User: What is the target?

Model: It is V-type proton ATPase subunit E 2-like, from a bony vertebrate, possibly just one domain. The site comprises a helix, an adjacent strand and nearby loops.

User: Here are the sequences, each numbered sequentially rather than by an antibody scheme.

Target: MGPQQRSAIEKVLGVYQGLLDKLVLQGLLRLLEPVVIIRCRPQDLLLVEAAVLKAIPEYMAVSHKCVEVQVDQEVHLSMNAAGGVEVYSGNQRIKVSNTLESRLDLLAQQKMPEIRKALFGANANRKFFI

Starting nanobody: QVQLQESGGGLVQAGGSLRLSCAASGSYFGSYKDDWDRQAPGKQRELVATITSYDETNYADSVKGRFTISRDNAKNTVYLQMNSLKPEDTAVYYCNAIALPGPYKAGAYWGQGTQVTVSS

In silico complex, binder last:
């Protein structure tokens, strides 16, 4: 692995760490629950633990509320998931899904008419999207 | 779950001293950062003093030289020594902490506050 490949990998990890920092904080602020469980991919555990430590002071400053956050060590997102986090209330009845898949699904729902038009146009003889 | 309890407040004459304590209970590995805040009647809550896990301290300008924050890790207790008290120090004092209550857990905690009243 050359120096340019190592530098590119380090930049991608830094961007992903920054994304995780924001997704964790946003999840805490959406829930406003005193006890929270966070789930992530197994490979993301260290990054999410770092994100939690950064988010808690900001959550305290904004909300002025107590919070206790557990990063789940036993239940994970799939290793093959795109990434992000799921943020649960302590009783697990309330969830904020901040996974990359859920954000892509929302974008796909919003853009599906435009995607269909771009792929198939106004041609009445087009086949199904294959 | 970690709970914080303040004590040591009360009525004191100007020029006097008080020592506030903030005791942590429950599962507790230790604090990452501990603060004392105060809120006077009709005023916004303000940061008074902070101490980090590296023993770095910071103080509001209004209390520098008069107040000292300290920590006793064996007792899971944070102190605020308040000397040369003035009537403008009258407020409810709150402790708060960012702490690690166990492996893979982190939290932010507030006490319920203790009243300090400084008479002239």
């Amino acid at each position: 692995m050359g120096p340019q490949q190592r530098s590119a990998i380090e930049k991608v990890l830094g961007v992903y760490q920054g994304l995780l920092d924001k997704l964790v904080l946003q999840g805490l602020l959406r829930l406003l629950e005193p006890v929270v469980i966070i789930r992530c991919r197994p490979q993301d555990l260290l990054l999410v633990e770092a994100a939690v430590l950064k988010a808690i002071p900001e959550y305290m400053a904004v909300s002025h509320k107590c919070v206790e956050v557990q990063v789940d060590q036993e239940v994970h997102l799939s290793m093959n998931a795109a990434g992000g986090v799921e943020v649960y209330s302590g009783n697990q009845r309330i969830k904020v899904s901040n996974t990359l898949e859920s954000r892509l699904d929302l974008l796909a729902q919003q853009k599906m008419p435009e995607i269909r038009k771009a792929l198939f146009g106004a041609n009445a003889n087009r086949k199904f999207f294959i | 779950q970690v709970q914080l309890q303040e004590s040591g407040g009360g009525l004191v004459q100007a020029g006097g001293s008080l020592r506030l304590s903030c005791a942590a209970s429950g599962s507790y590995f230790g604090s990452y950062k501990d603060d004392w805040d105060r809120q006077a009647p009709g005023k916004q809550r303000e940061l008074v003093a902070t101490i980090t896990s590296y023993d770095e301290t910071n103080y509001a300008d209004s209390v520098k030289g008069r107040f000292t924050i300290s920590r006793d890790n064996a007792k899971n207790t944070v102190y605020l020594q308040m000397n040369s008290l003035k009537p403008e120090d009258t407020a409810v004092y709150y402790c708060n902490a960012i702490a690690l209550p166990g492996p893979y857990k982190a939290g932010a905690y507030w006490g319920q506050g203790t009243q300090v009243t400084v008479s002239s």

How do they meet?

Model: All structures and binding effects here come from computation, not from experiment. The binder's CDR3 loop runs along the target strand, with positions 104, 106 and 108 making backbone hydrogen bonds to target V71, V69 and V67. Binder N96 and I98 rest on the helix.

User: What do the binder changes Y104D, A108V and Y109E do?

Model: Computed binding goes down, and the mutant has no reliable placement. Y104 lies against target E49 and Y109 hydrogen-bonds to target E68, so acids there may be repelled. A108V could also crowd target M60.

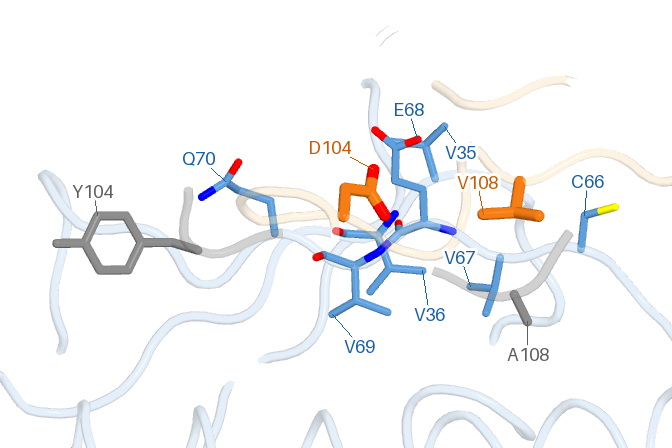
Y104D and A108V overlaid on the earlier pose near target C66 to Q70, with old side chains gray, new ones orange and target residues blue. Here and below, any dashes link polar atoms that lie close in one sampled model; the description keeps to bonds found in a majority of the models.

User: And I98W with Y104R?

Model: Computed binding drops sharply, leaving the pose uncertain. Tryptophan may be too bulky where I98 meets target I56 and P57. Arginine might seem suited to target E49, but its own effect is unknown.

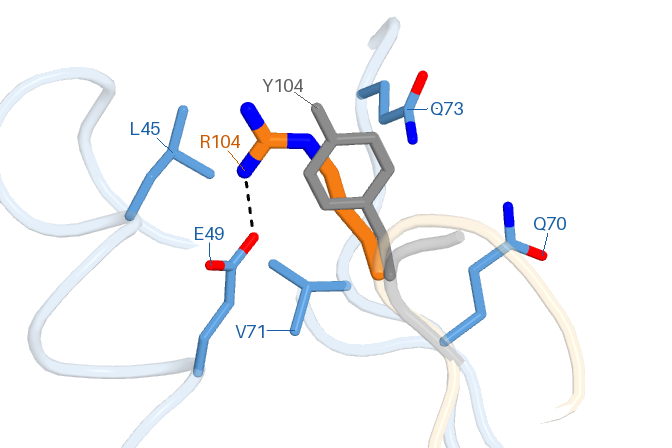
Y104R near target E49, V71 and Q73.

User: What about Y104S and A106V?

Model: Computed binding goes up greatly, making this the best design so far. Where tyrosine only leaned on target E49 and Q73, serine hydrogen-bonds to both. Valine reaches target V52, L53 and I56, a hydrophobic patch that alanine misses. Both positions keep their backbone pairing, and either change could drive the gain.

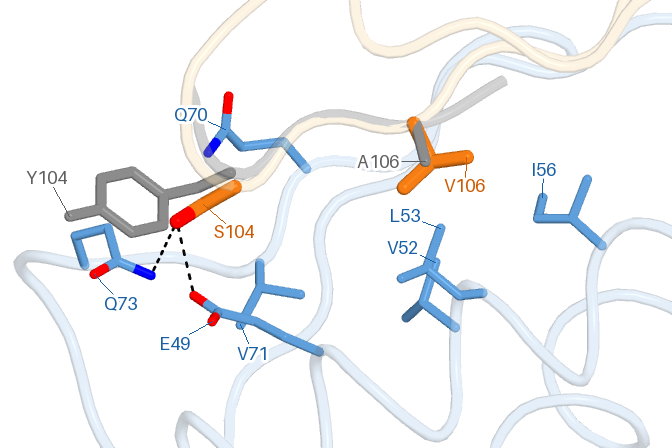
Y104S and A106V with target E49, V52, L53, I56 and Q73.

User: Building on that, P103F and V106I?

Model: Computed binding holds about level, so neither is kept. Isoleucine covers the same patch as valine. Position 103 trades a backbone hydrogen bond to target Q70 for contact with Q73, and binder Y32 now touches target L53.

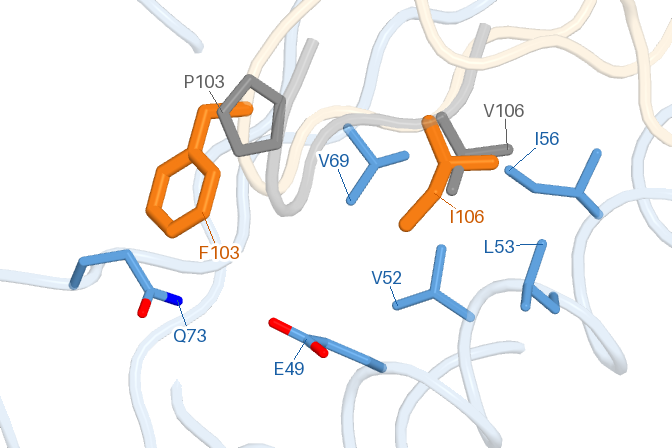
V106I and P103F with target V52, L53, I56 and Q73.

User: How do K105R and V106A fare?

Model: They send computed binding far down. Arginine adds a salt bridge to target E68 and a hydrogen bond to Q70, but alanine gives up the hydrophobic patch, and several other contacts vanish. The lost packing probably outweighs the polar gains.

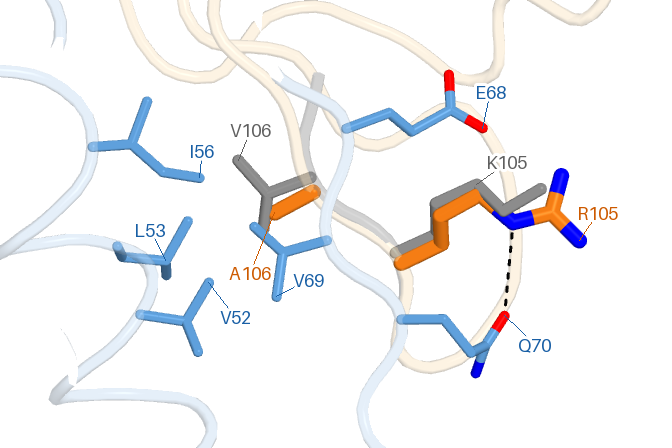
V106A and K105R with target V52, L53, I56, E68 and Q70.

User: What happens with N96S, A97L and Y109L?

Model: There is a large fall in computed binding, with no dependable pose. Leucine cannot make Y109's hydrogen bond to target E68, and serine may cover target M60 less well than N96. A97 only grazes M60, so its role is unclear.

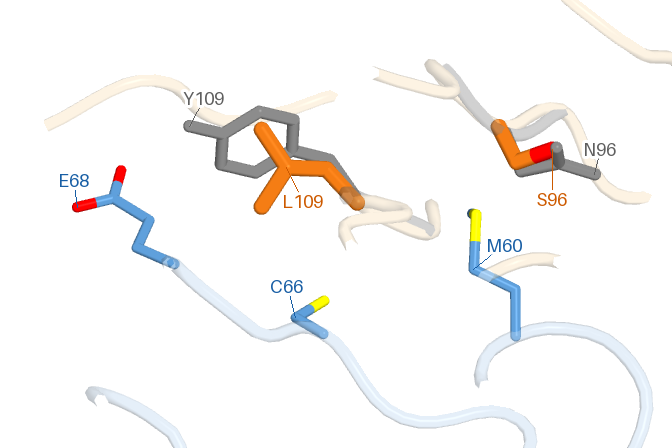
Y109L and N96S overlaid on the earlier pose near target M60, C66 and E68.

User: And I98L with K105R?

Model: Computed binding goes down steeply. I98 touches target I56, P57 and M60, while leucine reaches only I56. Arginine lies against target Q70 just as lysine does, so leucine's different branching is the likelier cause, though binder P103 also loses its bond to Q70.

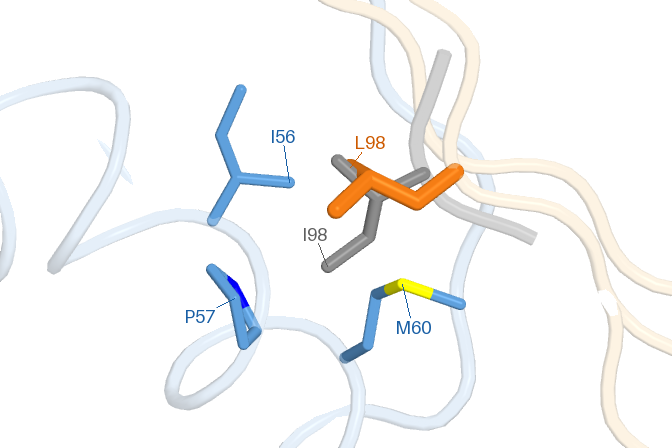
I98L with target I56, P57 and M60.

User: What about A97Y, S104H and V106L?

Model: This mutant lowers computed binding. Histidine keeps the hydrogen bond to target E49 but loses the one to Q73, and binder P103 releases target Q70. Leucine still covers the patch, and position 97 still barely reaches target M60. The missing hydrogen bonds may explain the decline.

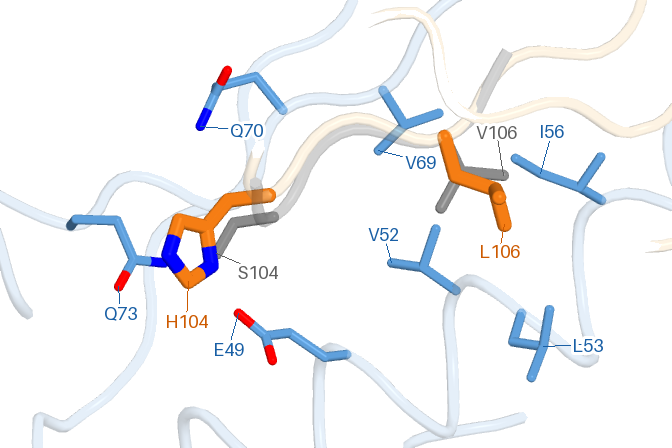
V106L and S104H with target E49, V52, L53, I56 and Q73.

User: How about K105R with Y109W?

Model: Computed binding goes up, and this becomes the best design so far. Tryptophan gives up tyrosine's hydrogen bond to target E68 but spreads across both C66 and E68, while position 105 stays against target Q70. Broader packing may help, though neither change is isolated. The result suggests R105 is not what hurts the earlier mutants carrying it.

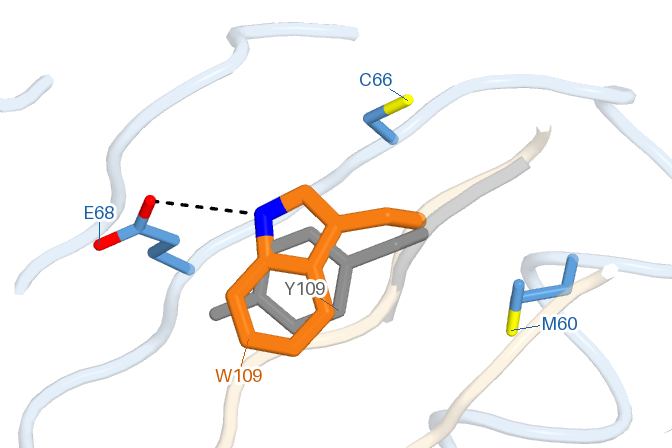
Y109W with target M60, C66 and E68.

User: From there, S104R, R105Q and A108V?

Model: Computed binding falls a long way, and no clear pose emerges. Arginine may not fit where serine nestles among target E49, V71 and Q73. Glutamine removes a positive charge near target E68, and valine adds bulk beside target M60.

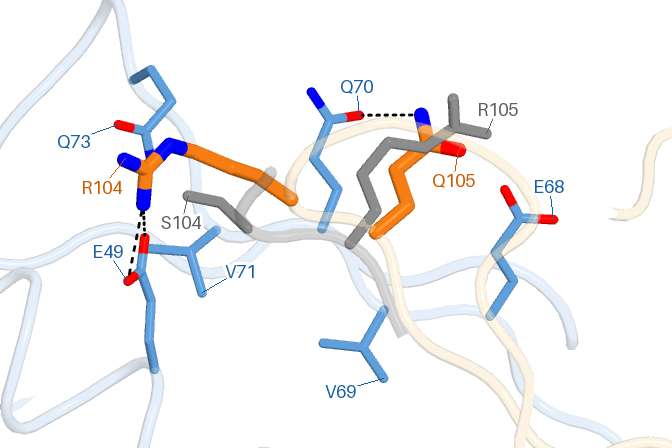
S104R and R105Q near target E49, E68, Q70 and Q73.

User: What do N96G and W109K do?

Model: Down goes computed binding, by a wide margin and without a trustworthy pose. Glycine has no side chain to offer target M60. Lysine could pair with target E68, but lacks the ring that covers it and C66.

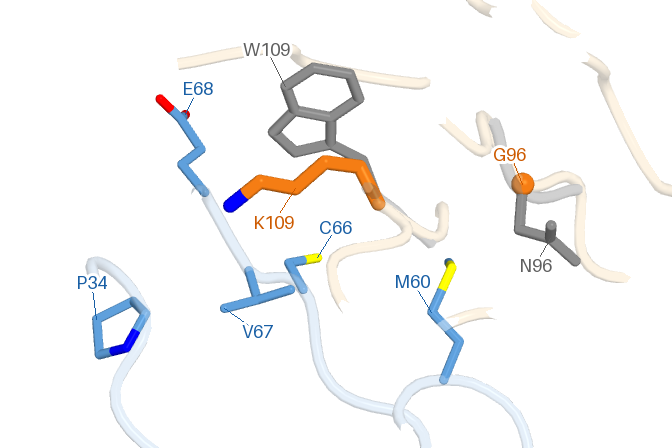
W109K and N96G overlaid on the earlier pose near target M60, C66 and E68.

User: And S104L, V106A and A108G?

Model: Computed binding is much lower, with the placement unresolved. Leucine cannot form serine's side-chain hydrogen bonds, and the smaller residues would presumably withdraw from target V52, L53, I56 and M60.

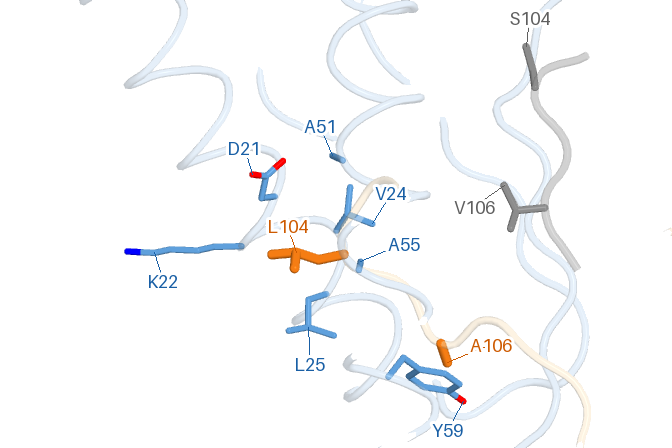
S104L and V106A overlaid on the earlier pose, with target D21, L25, A51 and A55.

User: What about A108I and W109F?

Model: The pair takes computed binding sharply down and leaves the pose in doubt. A108 sits against target M60 while its backbone bonds to V67, so isoleucine may wedge the strands apart. Phenylalanine also offers target C66 and E68 a smaller ring.

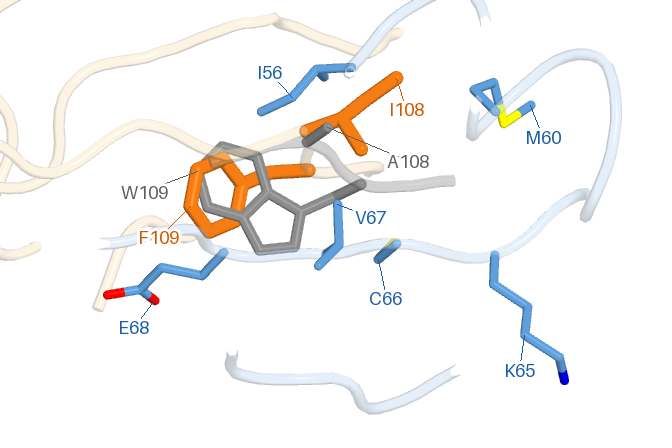
A108I and W109F near target M60, C66, V67 and E68.

User: How do S104N, V106M and W109R fare?

Model: Computed binding goes down heavily, with no convincing pose. Longer side chains replace serine by target E49, valine on the helix and the ring over target C66. Which matters most cannot be told.

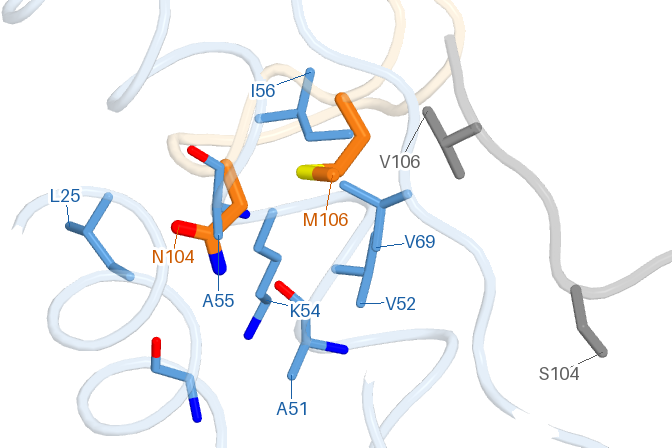
V106M and S104N overlaid on the earlier pose, with target A51, V52, I56 and V69.

User: And I98L with A108G?

Model: The loss in computed binding is large, and the pose is unsettled. Both original residues touch target M60, and the earlier I98L mutant loses that contact, so together these changes may leave the helix poorly covered.

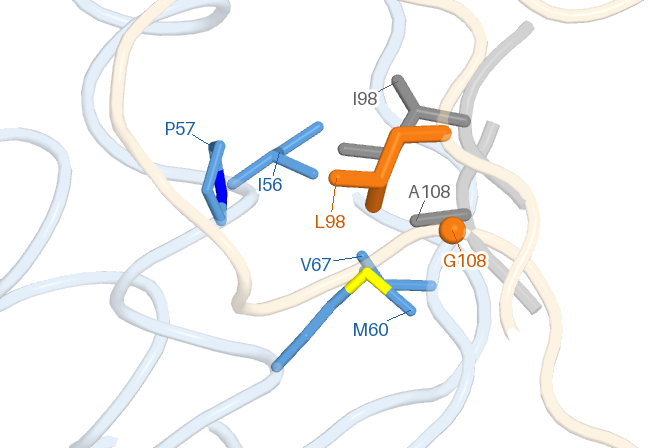
A108G and I98L overlaid on the earlier pose near target I56, P57, M60 and V67.

User: What happens with P101L, A108G and W109Y?

Model: Computed binding goes up, so this is now the best design so far. Leucine reaches target E68, whereas proline has no steady contact. Tyrosine keeps the packing on target C66 and E68 and restores the hydrogen bond. Binder R105 gains a salt bridge to E68, and P103 regains its bond to target Q70. Glycine loses target M60 but still pairs with V67, so it is tolerated here, while the contacts around E68 may explain the gain.

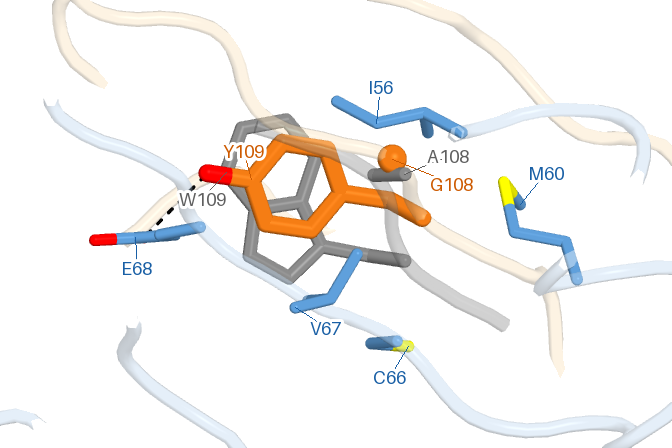
W109Y and A108G with target M60, C66, V67 and E68.

User: On that design, L101R, P103L and V106M?

Model: Computed binding goes down. Arginine swaps packing on target E68 for a salt bridge, and L103 adds contact with target Q73. Methionine, however, touches target V52 and L53 but misses I56, which may cost more than those contacts repay.

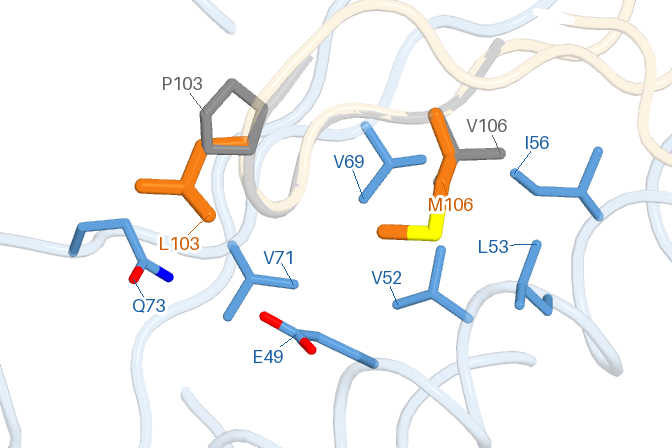
V106M and P103L with target V52, L53, I56 and Q73.

User: What about N96V and G107Y?

Model: They cut computed binding severely. Valine still touches target M60. Tyrosine lies across target C66, V67 and E68, which glycine hardly reaches, but binder Y109 loses both its packing and its hydrogen bond with E68. The new ring may displace it.

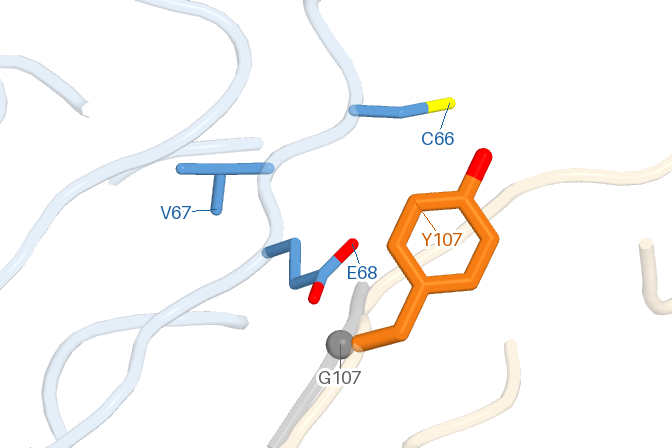
G107Y with target C66, V67 and E68.

User: Which design is best overall?

Model: The one carrying P101L, Y104S, K105R, A106V and A108G, with tyrosine back at 109. Its computed binding is far above the start, and its interface is confidently predicted.

Final nanobody: QVQLQESGGGLVQAGGSLRLSCAASGSYFGSYKDDWDRQAPGKQRELVATITSYDETNYADSVKGRFTISRDNAKNTVYLQMNSLKPEDTAVYYCNAIALLGPSRVGGYWGQGTQVTVSS

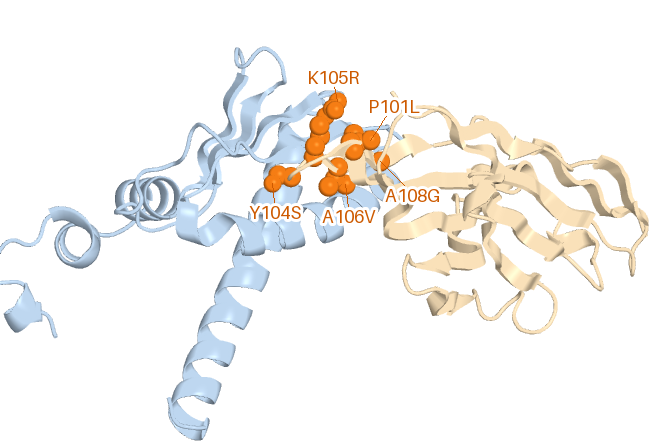
The final complex, with the target pale blue, the binder pale orange and side chains that differ from the start as orange spheres.

User: So what does this target want?

Model: The predictions favor a CDR3 whose backbone pairs with the target strand at binder positions 104, 106 and 108. Along it, they favor serine at 104 for target E49 and Q73, and valine or isoleucine at 106 for target V52, L53 and I56. Binder I98 and N96 cover the helix from I56 to M60, helped at M60 by framework W110. Around target E68, they favor tyrosine or tryptophan at 109, with arginine at 105 and leucine at 101.

They disfavor acids facing the target's glutamates, alanine or methionine at 106, replacing I98, losing the ring at 109, and bulk at 104, 107 or 108. Since every mutant combines changes, these single-position preferences remain inferences.